# Substitutions in a nanobody against TonB

The target was the energy transducer TonB from Paracoccaceae.

Target sequence: MGSASTDAMSSVIELRAHMRPDGGVERVEMLSANGPSEAGNRTAYETARRAVMRCAQNGALPADKYEQWQQIDMTFDYNAMRLR

Starting nanobody, numbered sequentially along its chain: QVQLVESGGGLVQAGGSLRLSCAASGSSVRDNNMGWYRQAPGKERELVAAILLFGLIIYADSVKGRFTISRDNAKNTVYLQMNSLKPEDTAVYYCNFRKDTSGRNLGDGEDYWGKGTPVTVSS

Every structure and every change in binding described here came from computation, not from experiment.

## G55→M / L56→F / I58→T

We began with three substitutions in the binder's CDR2. G55 had made a backbone hydrogen bond with target D77. L56 had rested on target A51, V52, C55, M74 and F76, and I58 on target P62, W69, I72 and M74.

Introduced into the binder, the trio gave a predicted affinity that was severely compromised, so the starting design remained the parent sequence. No reliable complex emerged. A bulkier ring at 56 or a small polar residue at 58 may have spoiled the hydrophobic fit, but this variant could not separate the causes.

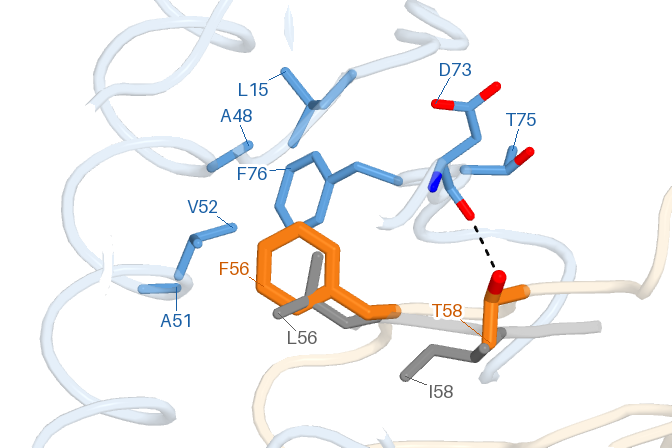
L56→F and I58→T, with old side chains in gray, new ones in orange and target residues, including A51, V52 and F76, in blue. Only one of the repeated predictions is pictured each time, with dashes for its possible hydrogen bonds; the description keeps to bonds found in a majority of the models.

## F54→I

Also in CDR2, F54 had lain against A51, R54 and C55 of a target helix. Swapped into the parent sequence, F54→I sharply impaired modelled binding and was dropped. The variant could not be placed on the target with confidence. Isoleucine is hydrophobic too, so the site probably needed the breadth of an aromatic ring.

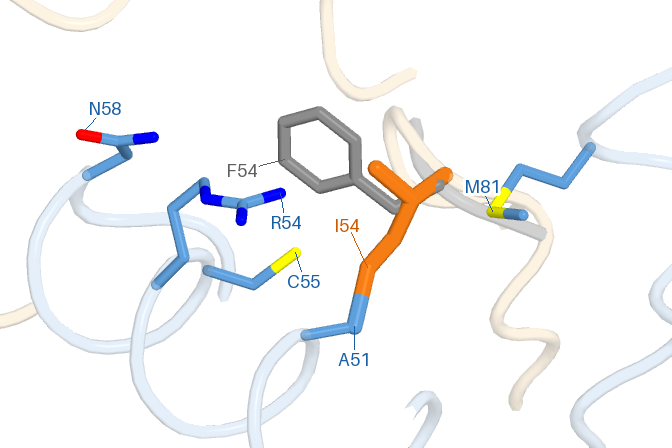
F54→I with target A51, R54 and C55.

## G55→H

With no side chain, binder G55 had offered only its backbone bond to target D77. Predicted affinity for the G55→H variant went up, and it became the parent sequence.

The histidine settled against target A80 and M81 in place of that bond, while R98 in the binder's CDR3 gained a hydrogen bond to the backbone of target G59. The ring plausibly covered surface that glycine had left unused.

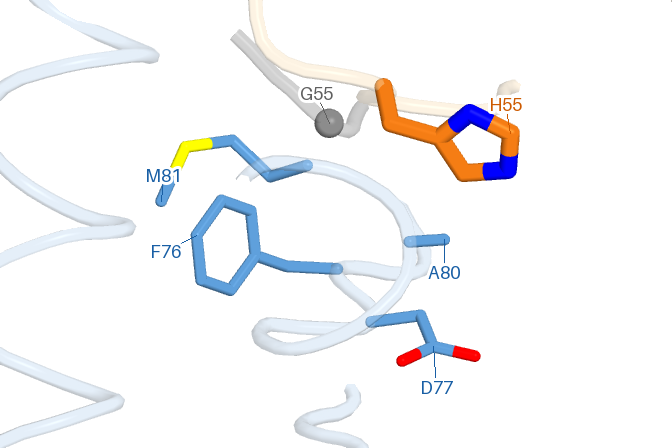
G55→H with target F76, D77, A80 and M81.

## F54→W / S102→K / D111→E

This variant changed binder F54, on target A51, R54 and C55, along with two CDR3 residues. S102 had grazed target N58, and D111 had made no lasting contact.

In our computational screen, the combination was predicted to strengthen binding greatly, and all three substitutions were carried forward. W54 reached target T47, A51 and M81, whereas K102 only brushed target R54 and N58, and E111 stayed clear. Binder L53 now met target R54, and binder G109 formed a backbone hydrogen bond with target N58. The larger ring, spanning two helical segments, was the likeliest contributor, though it was not tested alone.

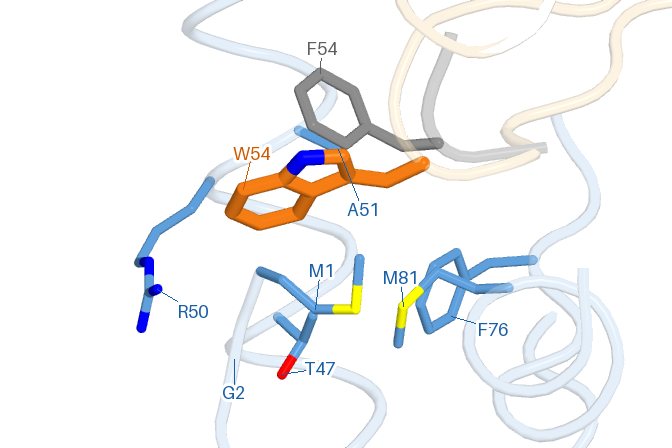
F54→W with target T47, R50, A51 and M81.

## L53→I / L56→T / D100→L

In CDR2, L53 had touched target R54 and C55, and L56 target A51, V52 and M74. In CDR3, D100 had formed a salt bridge with target R54 and a hydrogen bond with target N58.

With these swapped in, the nanobody ended up a far weaker binder in the prediction, and the parent sequence stood. No dependable binding mode was found. Leucine cannot make a salt bridge and threonine offers less hydrophobic surface, so either D100→L or L56→T could have been costly.

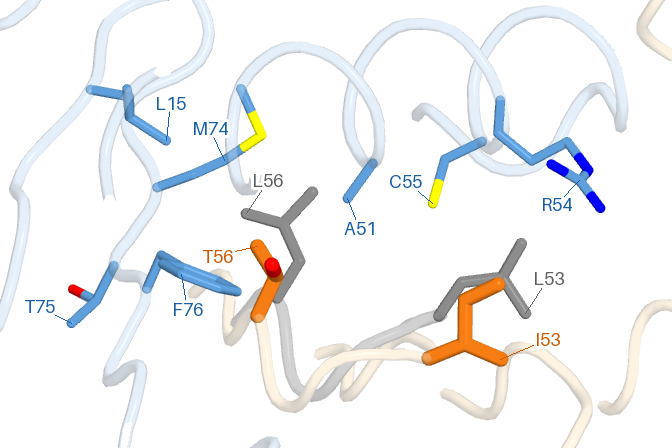
L56→T and L53→I, laid onto the earlier design's pose, with target A51, R54, C55 and M74.

## D100→E

Here binder D100, the partner of target R54 and N58, was lengthened by one carbon. According to the prediction, D100→E made the binder about as good at holding the target as before, and it was not adopted.

The salt bridge with target R54 survived. The hydrogen bonds from binder positions 100 and 109 to target N58 did not, nor did binder L53's contact with target C55. Keeping the charge seemed to matter more than the exact reach.

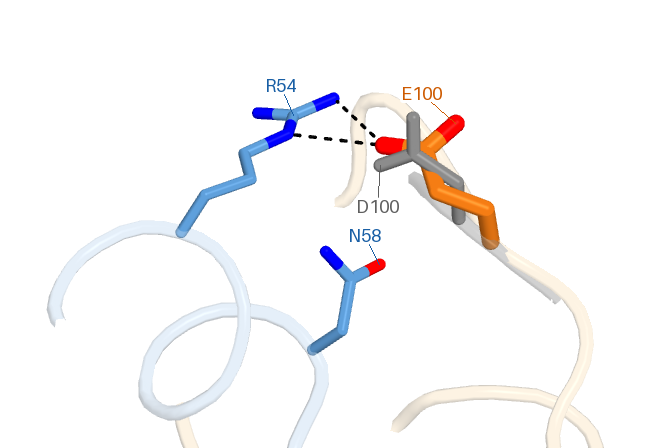
D100→E with target R54 and N58.

## I57→H

In CDR2, I57 had been hydrogen-bonded, backbone to backbone, with T75 on a target strand. Introduced into the binder, I57→H gave a computed affinity that was badly compromised, and it was discarded.

The backbone bond persisted, but the binder shifted. Its W54 gained target R54 and C55, and its H55 gained target F76, while its L53 left the helix and its R30, in CDR1, left target R84. Isoleucine branches next to the backbone and favors strand geometry, so it may have held the loop in position.

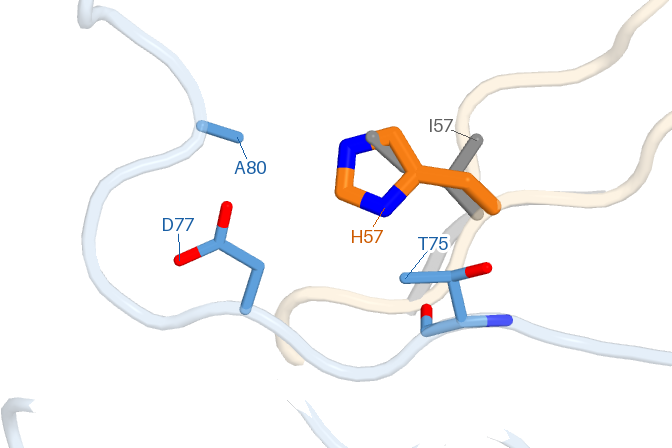
I57→H with target T75, D77 and A80.

## L52→P

Binder L52, in CDR2, had leaned on target C55. Swapped into the parent sequence, L52→P drastically impaired predicted binding and was set aside. The model offered no trustworthy arrangement of the pair. Proline restricts the backbone and lacks an amide hydrogen, so it may have distorted the whole loop.

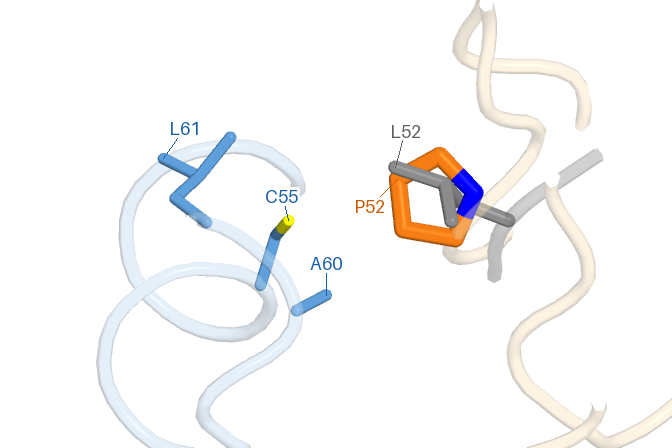
L52→P with target C55, A60 and L61.

## I57→Y

We returned to binder I57 and its backbone pairing with target T75. Predicted affinity for the I57→Y variant went down, so isoleucine stayed.

Tyrosine kept the pairing and added a contact with target A80. Yet the binder moved as it had with histidine, again separating its R30 and L53 from the target. The new contact apparently did not pay for the rearrangement.

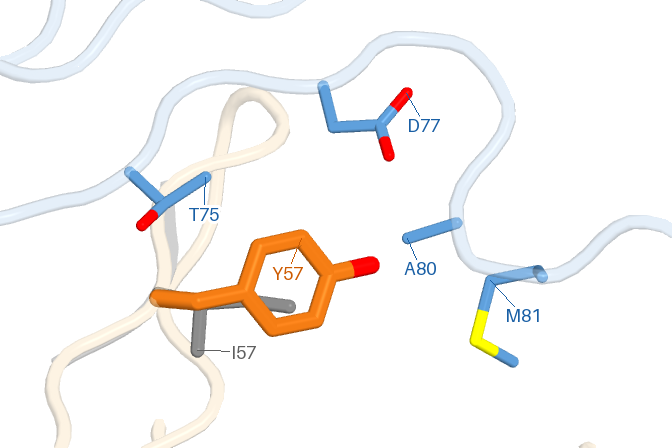
I57→Y with target T75, D77, A80 and M81.

## L53→I

Next, binder L53, which lay against target R54 and C55, was changed by itself. In our computational screen, L53→I was predicted to strengthen binding, and this variant became the parent sequence.

Isoleucine touched the same residues, so the contacts did not explain the gain. Its branching may have steadied CDR2. The result also pointed to L56→T, D100→L or both as the trouble in the earlier triple variant.

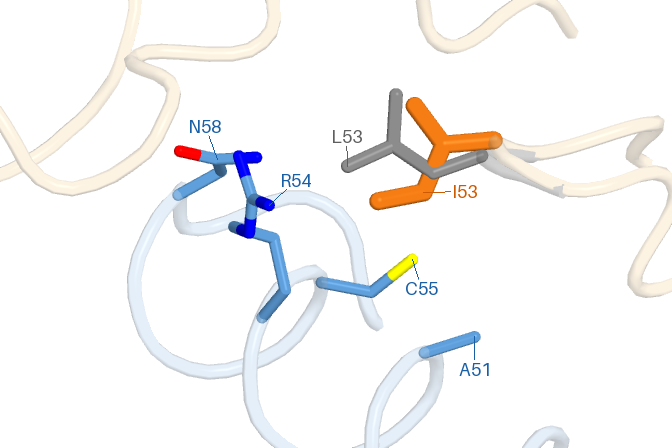
L53→I with target A51, R54, C55 and N58.

## I57→F

Phenylalanine now replaced binder I57, opposite target T75. With I57→F swapped in, the nanobody ended up a much weaker binder by computation, and the parent sequence was kept.

F57 retained the backbone bond and reached target A80, and binder H55 gained a backbone bond with target D77. However, binder W54 lost target T47 and M81, and binder R30 lost target R84. Every ring tried at 57 had disturbed other contacts, suggesting a problem of shape more than polarity.

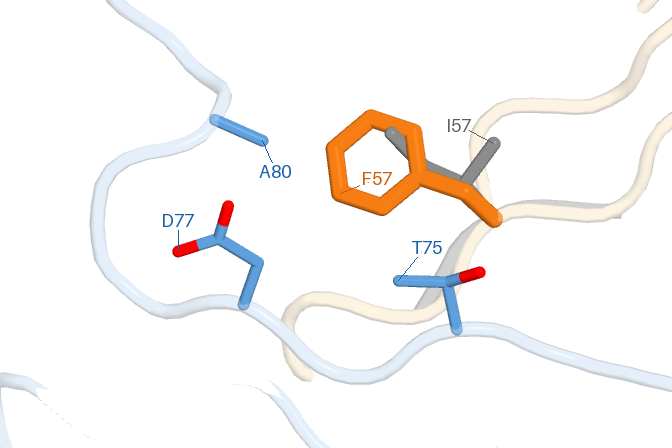
I57→F with target T75, D77 and A80.

## R98→P / K102→W / D108→T

All three sites were in CDR3. R98 had lain along target G59 and A60, hydrogen-bonding to the G59 backbone. K102 had skimmed target R54 and N58, and D108 target N58 and G59.

According to the prediction, these substitutions made the binder far worse at holding the target, and none was kept. P98 and T108 made no stable contact, while W102 lodged among hydrophobic target residues including M19, V52, L61, I72 and M74. The binder shifted, losing the salt bridge from its framework E44 to target K65 and the contacts of its R30 and N33. A well-surrounded tryptophan apparently could not offset the disruption elsewhere.

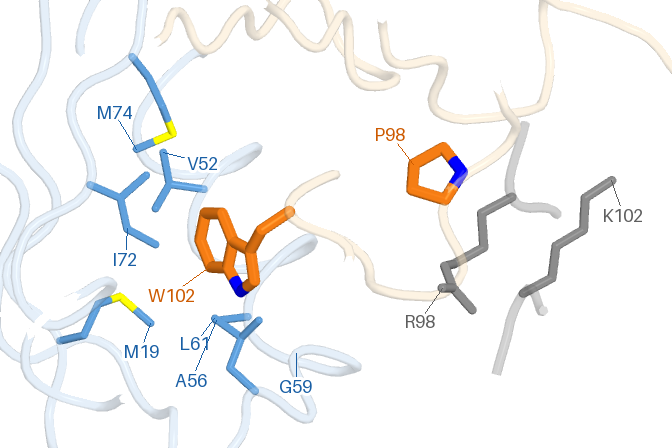
K102→W and R98→P, with the old binder laid onto the new pose, beside target M19, V52, G59, L61 and M74.

## W54→D

Binder W54 had by now been touching target T47, A51, M81 and R84. Introduced into the binder, W54→D gave a predicted affinity that was heavily compromised, so tryptophan remained.

The aspartate touched target A51 and C55 and formed a salt bridge with target R54, and binder D31 formed another with target R84. But position 54 no longer reached target T47 or M81, and binder I53 came off the helix. As with F54→I, the likely lesson was that this site needed a broad ring, for which charge pairing was a poor substitute.

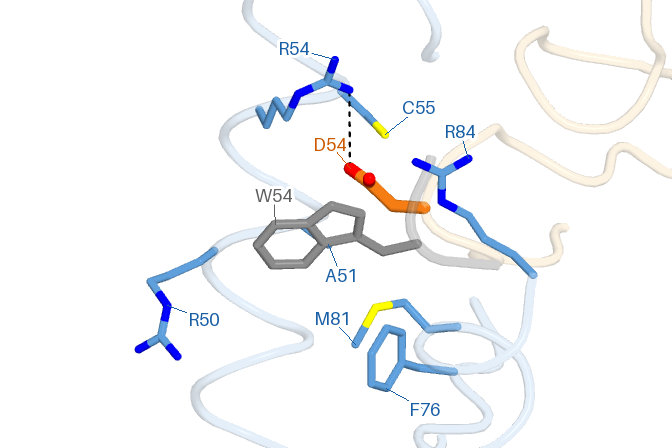
W54→D with target A51, R54, C55, M81 and R84.

## L52→F / H55→G / D108→E

Binder L52 had contacted target C55, binder H55 had covered target A80 and M81, and binder D108 had sat at the fringe of target N58 and G59.

Swapped into the parent sequence, this set strongly impaired modelled binding and was rejected. No convincing complex formed in the model. Returning to glycine undid an earlier gain, and phenylalanine may have crowded position 52, though their shares could not be separated.

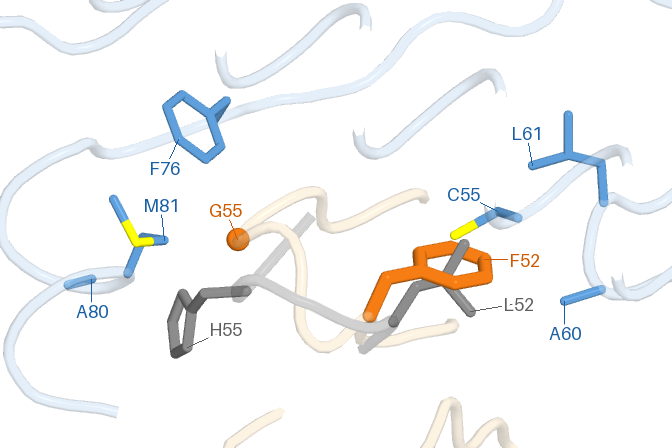
L52→F and H55→G, laid onto the earlier design's pose, with target C55, A60, A80 and M81.

## D108→N

This substitution removed the charge from binder D108, which had only lightly met target N58 and G59. Predicted affinity for the D108→N variant stayed about the same, and the parent sequence was retained. Asparagine sat more closely against target N58, to no clear benefit. The negative charge here seemed dispensable.

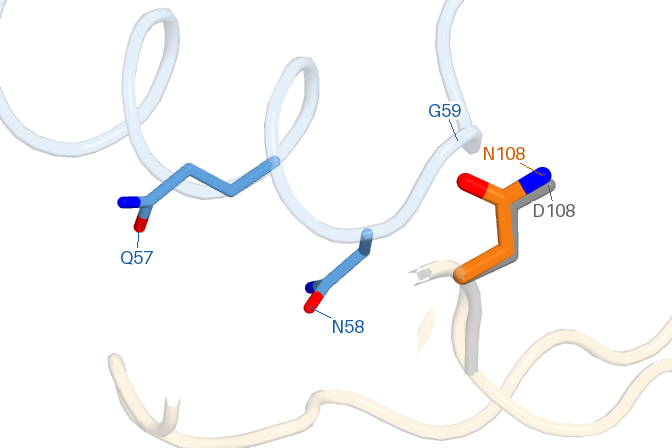
D108→N with target Q57, N58 and G59.

## Y59→K / G103→M / D108→E

Each of these binder residues had made only glancing contact: Y59 in CDR2 with target W69, G103 in CDR3 with target R54 and Q57, and D108 with target N58 and G59.

In our computational screen, the trio was predicted to leave binding essentially unchanged, and it was not carried forward. K59 and M103 had no persistent partners, and E108 just reached target N58. Binder I58 lost target W69, and binder T101 lost target N58, at little apparent cost. These peripheral sites seemed tolerant, making D108→E an unlikely culprit in the L52→F / H55→G / D108→E variant.

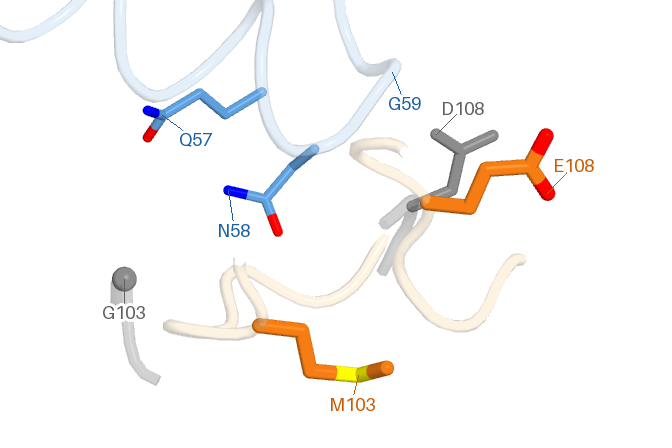
D108→E and G103→M with target Q57, N58 and G59.

## L56→V / D108→Y / G109→A

Binder L56 had nestled against target A51, V52 and M74. Binder D108 had grazed target N58 and G59, while binder G109 had bonded to the N58 backbone.

With all three swapped in, the nanobody ended up a far weaker binder in the model, and the parent sequence stood. V56 touched target T47, A51 and M74 but not V52. Y108 found no steady partner, and A109 touched target N58 without the backbone bond. Binder framework residue L47 also parted from target P62 and W69. The shorter side chain at 56 or the loss of glycine's flexibility could have been responsible.

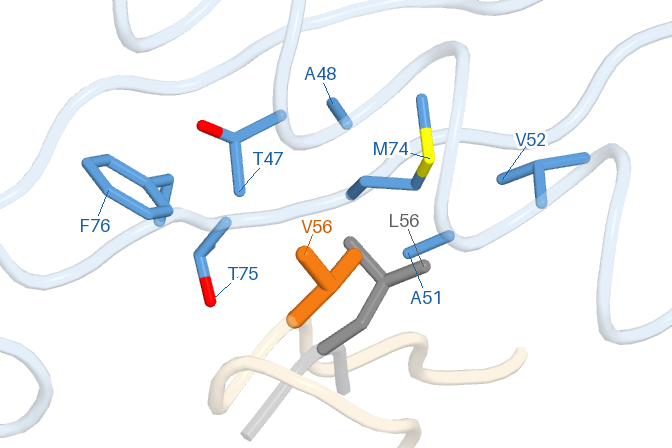
L56→V with target T47, A51, V52 and M74.

## N33→P

In CDR1, N33 had rested against target A60. According to the prediction, N33→P made the binder worse at holding the target, and it was not kept.

Proline still touched target A60. Elsewhere, binder I58 exchanged target W69 for P62, and binder T101 lost target N58. Similar losses had been tolerated before, so the contacts gave no clear explanation. Backbone strain was one possibility.

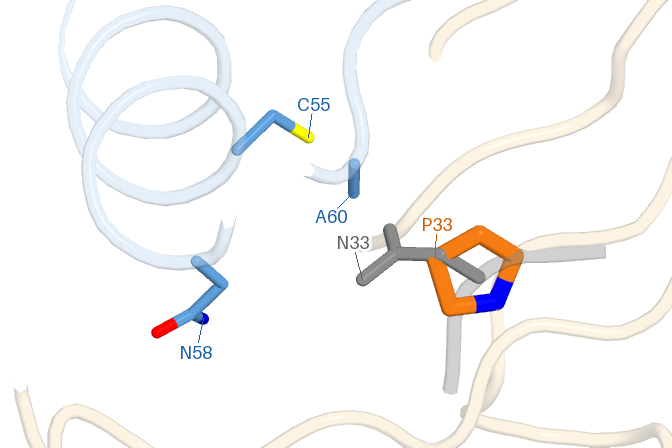
N33→P with target C55, N58 and A60.

## The resulting design and the target's preferences

The best design carried L53→I / F54→W / G55→H / S102→K / D111→E. It was predicted to bind far better than the starting nanobody, with a confidently modelled interface.

Final sequence: QVQLVESGGGLVQAGGSLRLSCAASGSSVRDNNMGWYRQAPGKERELVAAILIWHLIIYADSVKGRFTISRDNAKNTVYLQMNSLKPEDTAVYYCNFRKDTKGRNLGDGEEYWGKGTPVTVSS

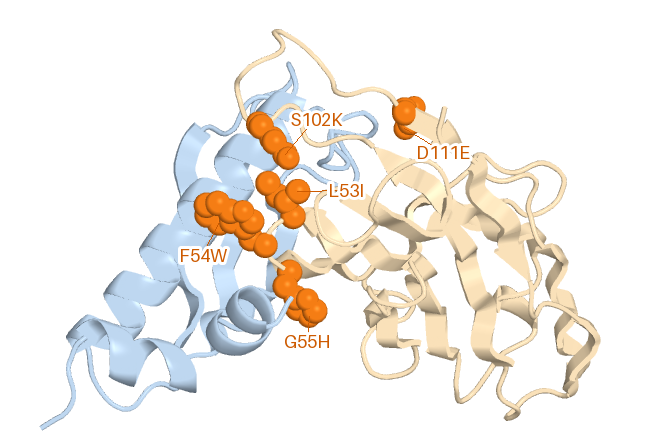
The final complex, with the target in pale blue, the binder in pale orange and side chains that differ from the start as orange spheres.

The predictions favored an interface built on CDR2. They preferred isoleucine at binder position 53 against target R54 and C55, a broad aromatic at 54 across target T47, A51 and M81, and histidine over glycine at 55 beside target A80 and M81. Isoleucine did best at 57, where the backbone paired with target T75. Aliphatic binder residues L52, L56 and I58 covered target A51, V52, C55, W69, I72 and M74, although 56 and 58 were changed only in combinations.

Around this core, the modelled complex used an acidic residue at binder position 100 for target R54, with binder R98, T101 and G109 hydrogen-bonding to target N58 and G59. Framework E44 and L47 met the target loop bearing P62, K65 and W69, while binder positions 59, 103 and 108 appeared to allow some variation.

The predictions argued against rings at binder position 57, isoleucine or aspartate at 54, and proline at 33 or 52. Above all, they disfavored new contacts that came at the expense of CDR2's fit across the target's helices and strand.